User: The target is chorismate mutase from Cyanophyceae, and the binder is a nanobody, with each chain numbered straight through from its first residue.
Target sequence: MVERVRAIRGATTAAANTPQSIAEAVTELLDHLLDRNPVEVDDVVNVIFSVTPDLNTIYPAQVARSRPGWDQVPLLDVQHMQVTGGLACCIRVLMQINTQRPRSQIHHVYLRGAKELRPDLETQSLHYSSVEARNLTS
Starting nanobody, the first working design: QVQLQESGGGLVQAGGSLRLSCAASGYTDSIYWMGWYRQAPGKEREFVAAIYRKGKIEYADSVKGRFTISRDNAKNTVYLQMNSLKPEDTAVYYCAALDFGSDFREYWGQGTQVTVSS

Modelled complex:
């Protein structure tokens, strides 16, 4: 298999705008991303977080840098644009990795309230038909 | 606040073993992971091993199969069993912990020297 750069998307919500709540949400999101997409830290090219404006008490990159072995991973935080009716307290992530896995084996992760961004990924099924619903995909 | 104290370093011949200990004291209820980093002279500090609150364990590739991390929750102590030691393992070993408390903080021990002679 040929090694390629692949991107993994994810999102979650924080329970509150506090350092502890944001750290818990970011950590949970990264744990699930890495569990679903096993990769050595040295093969993580970068991680980009975006947060909605209502989350401003700690940097998601600070949380990610504090993971064991992640002190050298390139990290960036960006402000997510404010969209009327958009999901509140939302943390989104884009992670780029070097891997030999094909795109079909890359697993995107949507947790907590962010599951409404991809209802087509729900394991319980009324949302299979909602793939056609616009504004619910990330 | 959390205080970390390492012990168990020393001099050992290549192929030998050492066991490091790291005892945590203070407000330890919100520690999310504890683990080990090491730093050889003139090199950057590098990750060695970590154990998470819920039991997940991670190792650096360079130590997999040779080092084992474990934990005694009653003593708030983490251990690093280092087997099949190589001269390349010579470094100061630091205990580290991530606390998810109100100010989200990393804590570091003072370090313990491990020297592996050929």
């Amino acid at each position: 298999m040929v090694e390629r750069v692949r991107a993994i998307r994810g999102a979650t919500t924080a329970a509150a705008n506090t350092p502890q709540s944001i750290a818990e949400a970011v950590t949970e999101l990264l744990d699930h991303l890495l569990d679903r997409n096993p990769v050595e830290v040295d093969d993580v090219v970068n991680v980009i977080f975006s947060v909605t404006p209502d989350l401003n008490t700690i940097y998601p990159a600070q949380v990610a840098r504090s993971r064991p072995g992640w002190d050298q991973v390139p990290l960036l935080d960006v402000q997510h644009m404010q969209v009327t009716g958009g999901l509140a307290c939302c943390i989104r992530v884009l992670m780029q990795i070097n891997t030999q896995r094909p795109r079909s084996q890359i697993h995107h992760v949507y947790l907590r309230g962010a599951k409404e961004l991809r209802p087509d990924l729900e394991t319980q099924s009324l949302h299979y038909s909602s793939v056609e619903a616009r504004n619910l995909t990330s | 606040q959390v205080q970390l104290q390492e012990s168990g370093g020393g001099l050992v011949q290549a192929g030998g073993s050492l066991r490091l200990s790291c005892a945590a004291s203070g407000y330890t209820d919100s520690i999310y992971w504890m683990g080990w980093y090491r730093q050889a002279p003139g090199k950057e500090r590098e990750f060695v091993a970590a154990i998470y609150r819920k039991g997940k364990i991670e190792y650096a590739d360079s130590v997999k199969g040779r080092f084992t991390i474990s934990r005694d929750n009653a003593k708030n102590t983490v251990y690093l069993q280092m087997n099949s030691l190589k001269p390349e393992d010579t470094a100061v070993y630091y205990c580290a912990a991530l606390d998810f408390g109100s100010d989200f903080r990393e804590y570091w021990g003072q370090g313990t020297q491990v020297t592996v002679s050929s």
Every structure and every outcome we discuss is computed by a model, not measured. First, Leu98 to Asn, in CDR3. Does this variant lose or gain affinity relative to the working design?

Expert: It is predicted to lose affinity, and by a large margin. In the working design, Leu98 rests against the target's Ser66. With Asn98 the model no longer settles on a confident placement, so no new contact can be read. A likely reason is that Asn gives up Leu's greasy surface for a polar one. Leu98 stays.

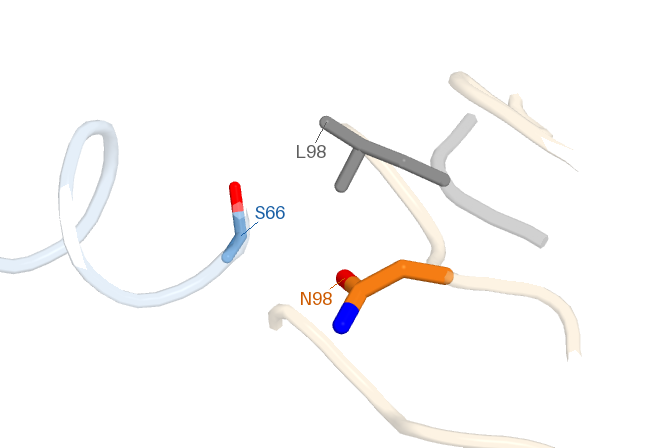
Leu98 to Asn beside the target's Ser66, with the old side chain in gray, the new one in orange and the target in blue. In every panel, a dashed line is a polar contact in that particular model; the discussion ignores those that don't recur across predictions.

User: Next, two swaps together in CDR1: Tyr32 to Asn and Trp33 to Phe. Should I prioritize this variant when choosing which binders to make?

Expert: No, deprioritize it; predicted binding falls sharply. Tyr32 lies against the target's Thr27 and hydrogen-bonds to its Asp31. Next door, Trp33 covers the target's Pro68, and its side chain hydrogen-bonds to the backbone of the target's Ser66. The variant has no trustworthy pose. Phe cannot make Trp's hydrogen bond, and Asn lacks Tyr's ring, so either swap could plausibly hurt; the pair doesn't show which does. Both original residues stay.

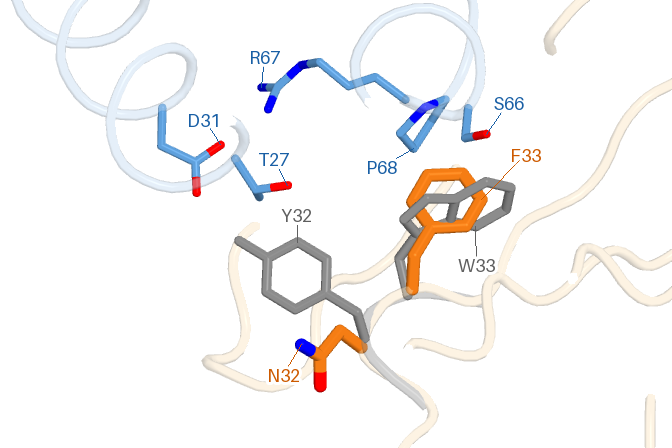
Trp33 to Phe and Tyr32 to Asn, laid onto the earlier design's pose, near the target's Thr27, Asp31, Ser66, Arg67 and Pro68.

User: Now Phe104 to Tyr, in CDR3. Does that compromise recognition of the target?

Expert: Yes, recognition is predicted to be compromised, plainly though not drastically. Phe104 sits among the target's Ala23, Ile58, Gln62, Val63 and Ser66, a largely nonpolar setting. Tyr keeps the ring and adds a hydroxyl, and the model loses confidence in the pose. The inference is that a polar group is unwelcome there. Phe104 remains.

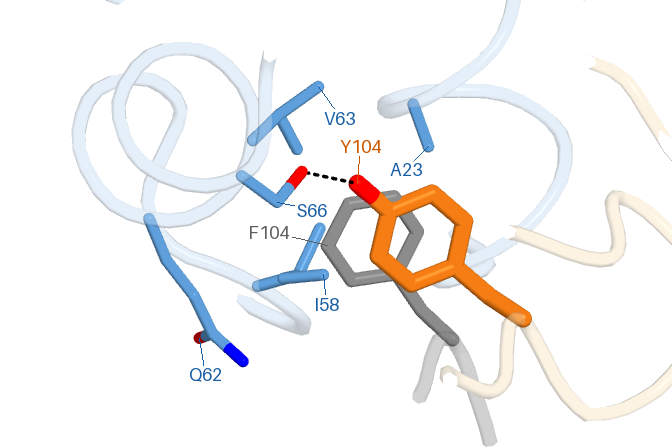
Phe104 to Tyr among the target's Ala23, Ile58, Gln62, Val63 and Ser66.

User: Suppose Tyr52 to Thr, in CDR2, and Phe104 to Ser were introduced together. What would happen to binding?

Expert: It would probably weaken a great deal. Tyr52 lies on the target's Pro68, while Phe104 fills the mostly nonpolar site just described. Both swaps replace a large aromatic side chain with a small polar one, which probably leaves much less surface to bury. The model finds no reliable pose, and the two effects can't be separated. Neither swap is carried forward.

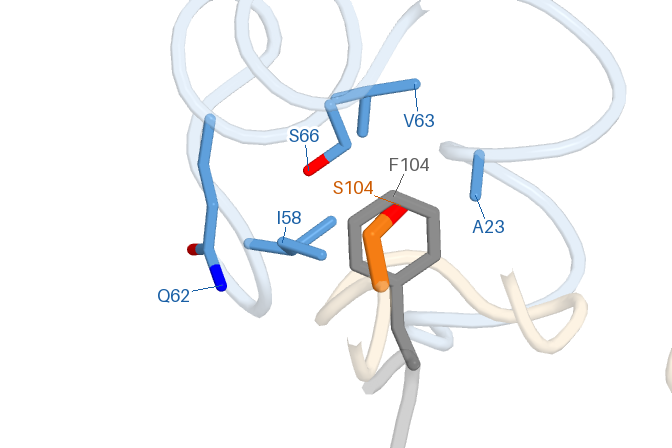
Phe104 to Ser, laid onto the earlier design's pose, with the target's Ala23, Ile58, Gln62, Val63 and Ser66.

User: Take Trp33 to Tyr by itself. Is it expected to increase the binder's affinity for the target?

Expert: No; a large decrease is expected. Trp33 both covers the target's Pro68 and hydrogen-bonds to the backbone of the target's Ser66. Tyr is aromatic and can hydrogen-bond too, yet the predicted pose becomes unreliable. Since Tyr is the smaller side chain, the full size of Trp probably matters here. Trp33 stays.

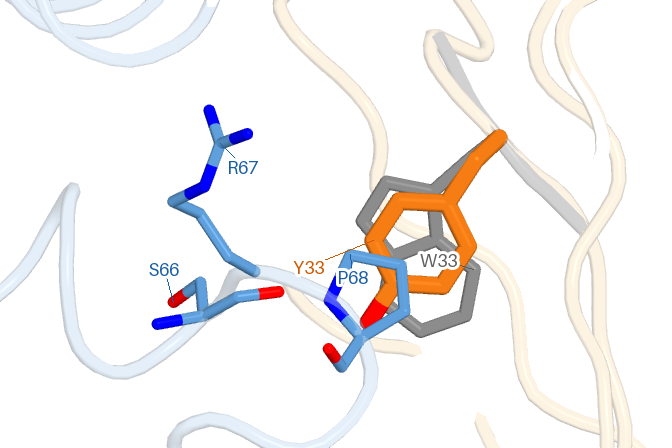
Trp33 to Tyr, laid onto the earlier design's pose, near the target's Ser66, Arg67 and Pro68.

User: Assuming a variant with Tyr32 to Gln and Phe100 to Tyr, the second in CDR3, were built, would it beat the working design?

Expert: Probably not; it is predicted to fall far short. Tyr32 contacts the target's Thr27 and Asp31, and Phe100 lies against its Ala23, Glu24 and Thr27, so the two neighbor each other on the target. Gln removes a ring and Tyr adds a hydroxyl. Either might disturb this patch, but the model gives no dependable pose and the pair can't be untangled. The working design is unchanged.

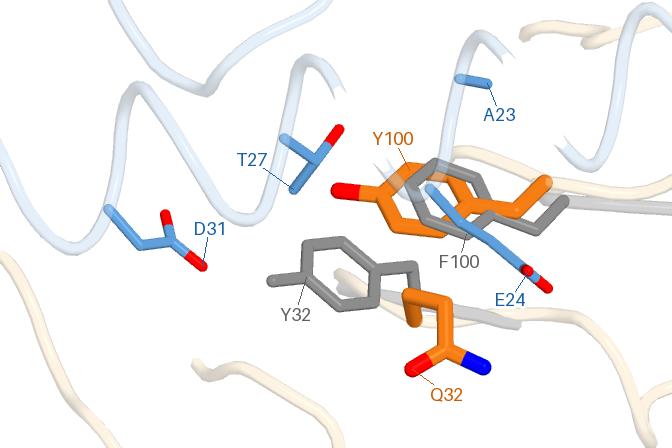
Phe100 to Tyr and Tyr32 to Gln, laid onto the earlier design's pose, near the target's Ala23, Glu24, Thr27 and Asp31.

User: What about Phe100 to Gln alone: does it lose or gain affinity relative to the working design?

Expert: It loses affinity, by a wide margin in the prediction. Phe100 makes its contacts with the target's Ala23, Glu24 and Thr27 through a nonpolar ring. Gln brings a polar amide instead, and the model can't place the variant confidently. Polarity is the likely problem, and this time no second swap clouds the result. Phe100 is kept.

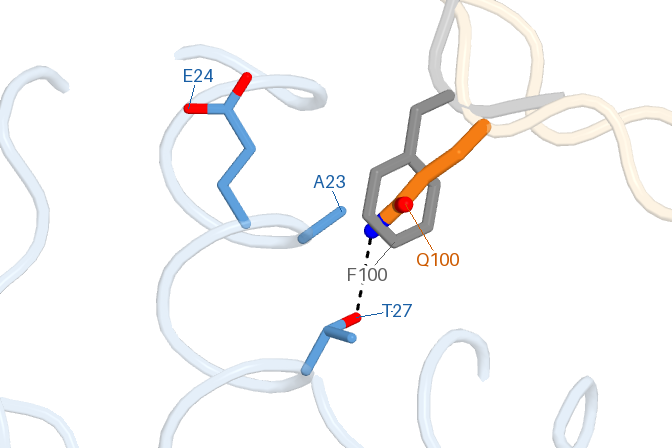
Phe100 to Gln near the target's Ala23, Glu24 and Thr27.

User: Same position, Phe100 to Leu. Should I prioritize it?

Expert: Yes, prioritize it; binding is predicted to rise. The contacts don't explain why. Leu100 touches only the target's Thr27, where Phe100 also reached Ala23 and Glu24, and a hydrogen bond elsewhere, from the binder's Glu44 to the target's Gln72, disappears. What can be said is that Leu, unlike Gln, keeps the position nonpolar. The working design now carries Leu100.

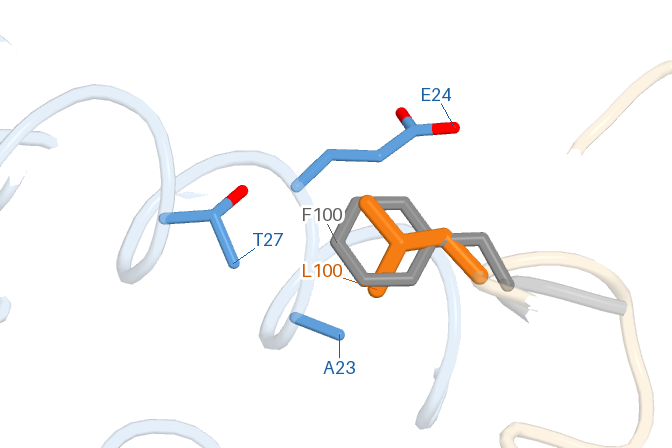
Phe100 to Leu near the target's Ala23, Glu24 and Thr27.

User: With Leu100 in place, does Leu98 to Asn compromise recognition?

Expert: Yes, recognition is again predicted to be badly compromised. Leu98 still rests on the target's Ser66, and Asn98 again leaves the model without a confident pose. The new neighbor at position 100 doesn't rescue it, which fits the idea that this spot prefers a nonpolar side chain. Leu98 stays.

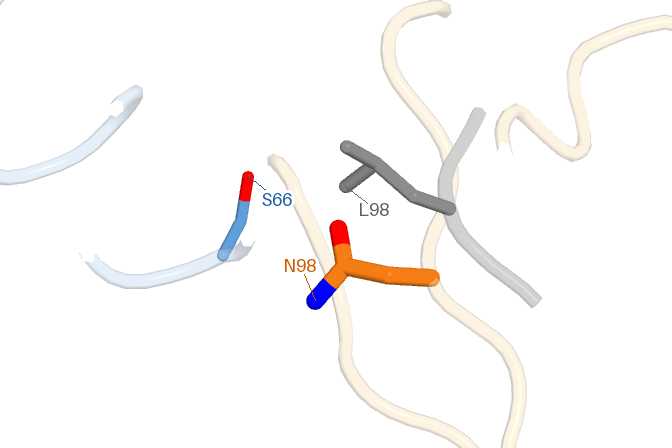
Leu98 to Asn in the design carrying Leu100, beside the target's Ser66.

User: Suppose Ser102 to Lys, also in CDR3, were introduced. What would happen to binding?

Expert: It would likely improve, by a plain step. Yet Ser102 only just reaches the target's Gln20, and so does Lys102, so the listed contacts offer no explanation. Lys adds length and a positive charge at the rim, and the model evidently tolerates both. Lys102 joins Leu100 in the working design.

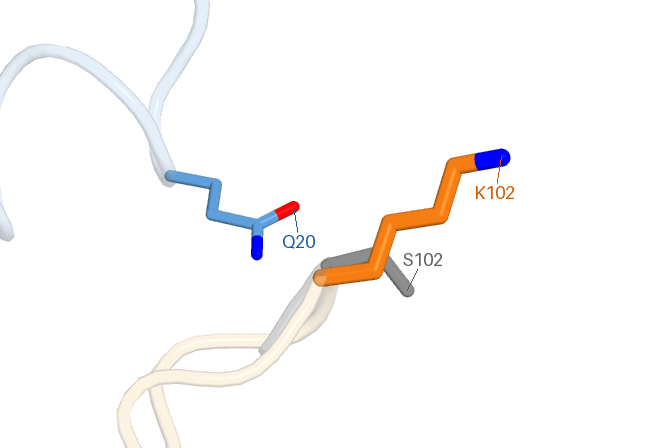
Ser102 to Lys near the target's Gln20.

User: Next door, is Gly101 to Ser expected to increase affinity?

Expert: No; a decrease is expected, of moderate size. Residue 101 itself changes little, grazing the target's Gln20 before and after. The losses are at its neighbors: Leu100 lets go of the target's Thr27, and Phe104 of its Gln62. Gly is the most flexible residue, so giving it a side chain may shift the loop enough to spoil those contacts. Gly101 stays.

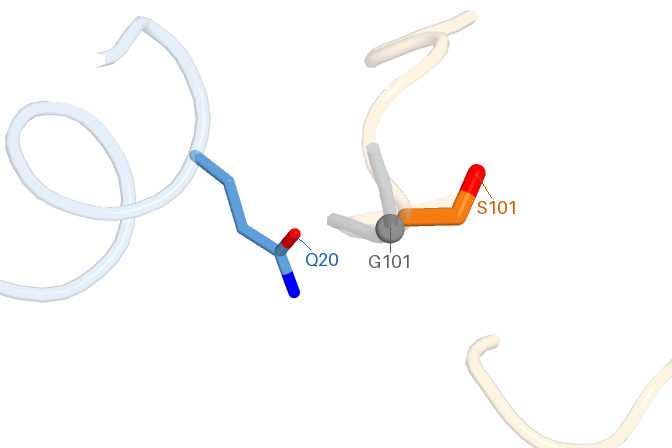
Gly101 to Ser near the target's Gln20.

User: Consider Met34 to Thr, in CDR1, with Asp99 to Thr, in CDR3. Would that variant beat the working design?

Expert: Most likely, yes, and by a large predicted margin. Neither position has a steady contact with the target, before or after. The change shows up at the binder's Leu100, which now also reaches the target's Ala23 and Glu24 while keeping Thr27. Perhaps the swaps help CDR3 settle into a better shape, but that is only an inference, and nothing here divides the credit between them. Both Thr34 and Thr99 are carried forward.

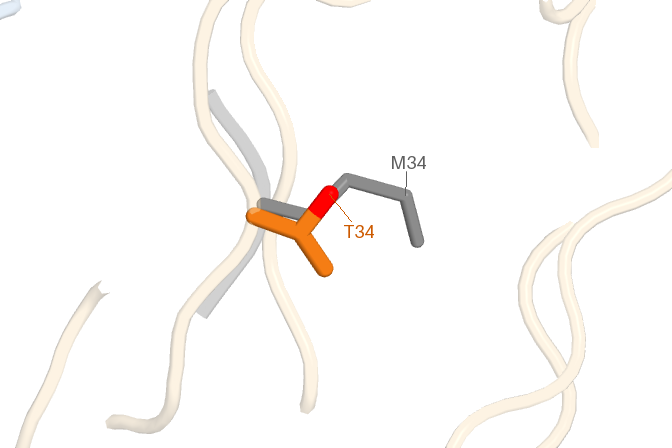
Met34 to Thr, with no target residue close enough to be drawn.

User: On that design, does Tyr52 to Gly plus Leu100 to Met lose or gain affinity?

Expert: It loses affinity, with a large predicted drop. Tyr52 covers the target's Pro68, and Gly52, having no side chain, touches nothing steadily. Met100 keeps the target's Ala23 but loses Glu24 and Thr27. The backbone of Lys102 gains a hydrogen bond to the target's Gln20, which evidently doesn't compensate. Lost contact surface is the likely cause, though the share owed to each swap is unknown. Tyr52 and Leu100 remain.

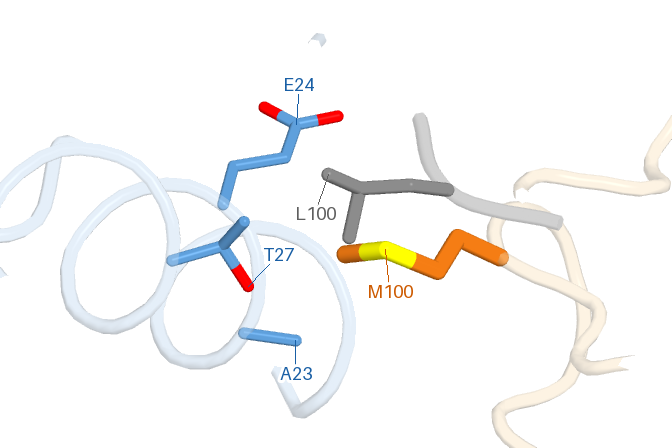
Leu100 to Met near the target's Ala23, Glu24 and Thr27.

User: And Leu98 to Asn on this improved design: should I prioritize it now?

Expert: No, deprioritize it; predicted binding still falls, though less severely than before. This time the pose can be read: Asn98 trades Leu98's nonpolar contact with the target's Ser66 for a hydrogen bond to that same residue. The bond apparently doesn't repay the loss of Leu's greasy surface. Leu98 is kept.

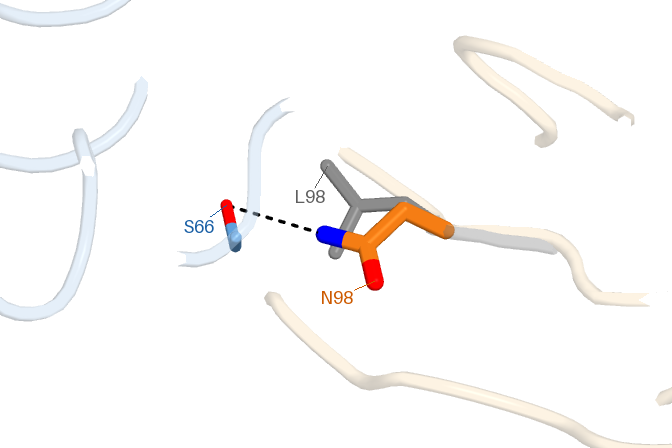
Leu98 to Asn in the design carrying Thr34 and Thr99, beside the target's Ser66.

User: Does Glu106 to Lys, near the end of CDR3, compromise recognition?

Expert: No, recognition is predicted to be about the same. In the working design Glu106 only skims the target's Ser66. Lys106 does likewise and comes near the target's Arg65, another positive residue. Reversing a charge matters little here, probably because the side chain has no firm partner to lose. With no clear gain, Glu106 stays.

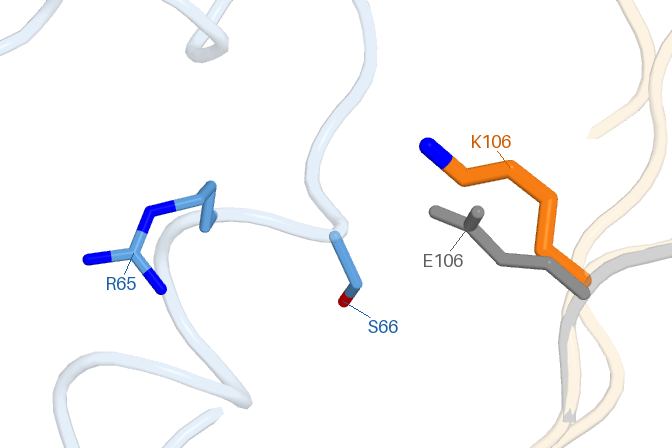
Glu106 to Lys near the target's Arg65 and Ser66.

User: Suppose Trp33 to Leu were introduced. What would happen to binding?

Expert: It would probably weaken severely. Trp33 still covers the target's Pro68 and hydrogen-bonds to the backbone of its Ser66. Leu is nonpolar but smaller, and its side chain can't hydrogen-bond. The model again fails to commit to a pose, so being greasy is apparently not enough at this position. Trp33 stays.

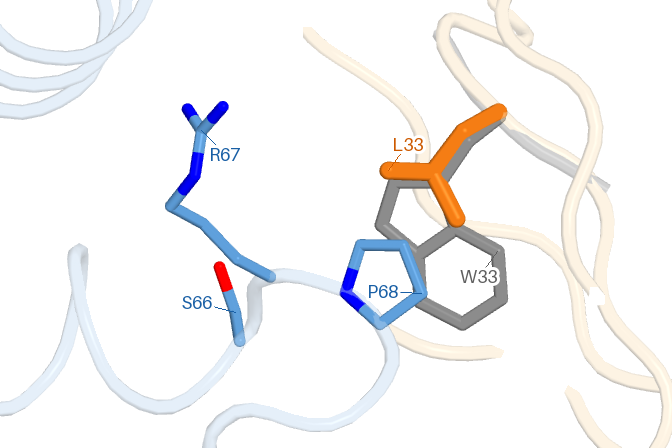
Trp33 to Leu, laid onto the earlier design's pose, near the target's Ser66, Arg67 and Pro68.

User: Is Asp103 to Glu together with Glu106 to Lys expected to increase affinity?

Expert: No; no real change is expected. Residue 103 grazes the target's Gln20 as either Asp or Glu, which carry the same charge. Lys106 lies near the target's Ser66 and Asp71 without a firm contact. Elsewhere, the binder's Lys56 comes close to the target's Arg67, a like-charge pairing that may offset any small benefit. The working design is left as it was.

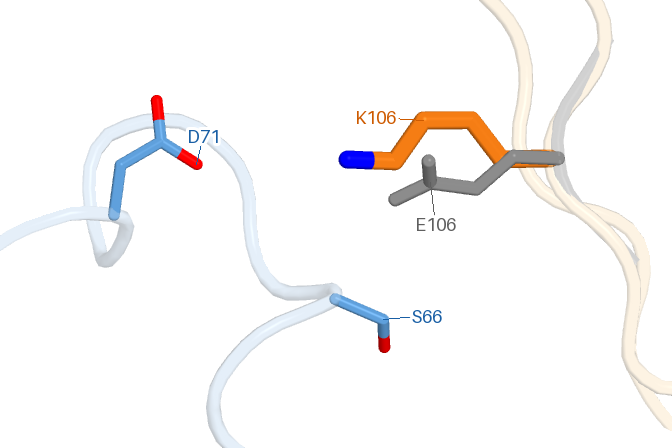
Glu106 to Lys, from the variant that also carries Asp103 to Glu, near the target's Ser66 and Asp71.

User: Assuming Ala50 to Thr, in CDR2, and Phe104 to Trp were built together, would the variant beat the working design?

Expert: Probably not; it is predicted to fall far short. Ala50 sits against the target's Pro68, and Phe104 against its Ala23, Ile58, Val63 and Ser66. Both replacements are bulkier, so crowding is a fair guess, but there is no confident pose to confirm it or to say which swap does the harm. Both original residues stay.

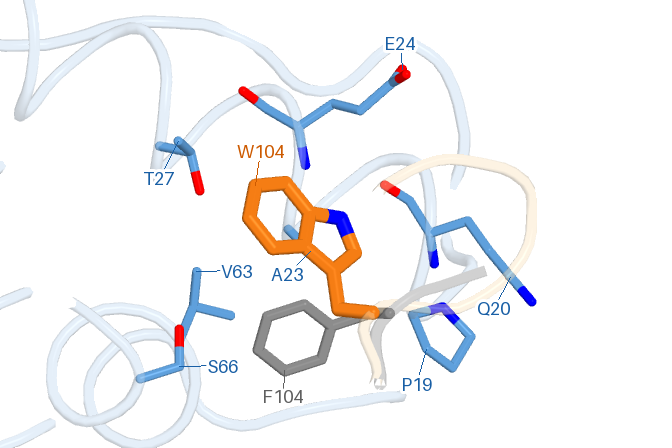
Phe104 to Trp, laid onto the earlier design's pose, with the target's Ala23, Val63 and Ser66 among the residues drawn.

User: Where does that leave the working design?

Expert: It ends with four swaps, Met34 to Thr, Asp99 to Thr, Phe100 to Leu and Ser102 to Lys, and is the best design overall. Its predicted binding is far better than the start's, and the model is confident of the interface, which now includes a salt bridge from the binder's Lys56 to the target's Asp35.
Final design: QVQLQESGGGLVQAGGSLRLSCAASGYTDSIYWTGWYRQAPGKEREFVAAIYRKGKIEYADSVKGRFTISRDNAKNTVYLQMNSLKPEDTAVYYCAALTLGKDFREYWGQGTQVTVSS

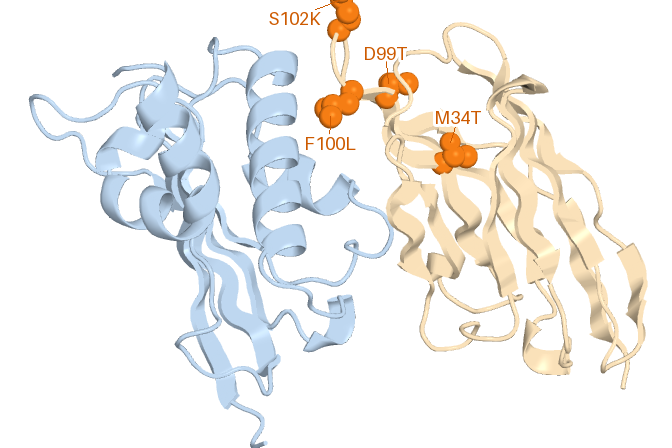
The whole complex, with the target in pale blue, the binder in pale orange and the side chains that differ from the start as orange spheres.

User: So what does this target want from a binder?

Expert: The predictions favor a nonpolar and aromatic core with charge kept to the edges. Trp33 is the clearest requirement: Tyr and Leu each fail alone, and Phe fails alongside another swap, so keep its size and its hydrogen bond to the target's Ser66 backbone. Position 98 wants Leu; Asn loses on three backgrounds, even when it hydrogen-bonds to the target's Ser66.

Phe104 suits the pocket around the target's Ala23, Ile58 and Val63. An added hydroxyl hurts by itself, while Ser and Trp fail only in pairs, so the limits on size are less certain. Position 100 favors Leu over Phe and rejects polar Gln; Tyr and Met also lose there, but each in company with another swap.

Keep Tyr32 beside the target's Thr27 and Asp31, and Tyr52 and Ala50 on its Pro68, remembering that these three were changed only in pairs. Gly101 is best left without a side chain. Thr34 and Thr99 help as a pair without touching the target, a reminder that residues behind the interface can matter.

At the rim, Lys102 is favored and position 106 accepts either charge. Lys64 and Lys56 pair with the target's acidic Glu40 and Asp35, though neither was varied. Above all, avoid putting polar groups at positions 98, 100 and 104, or trimming Trp33.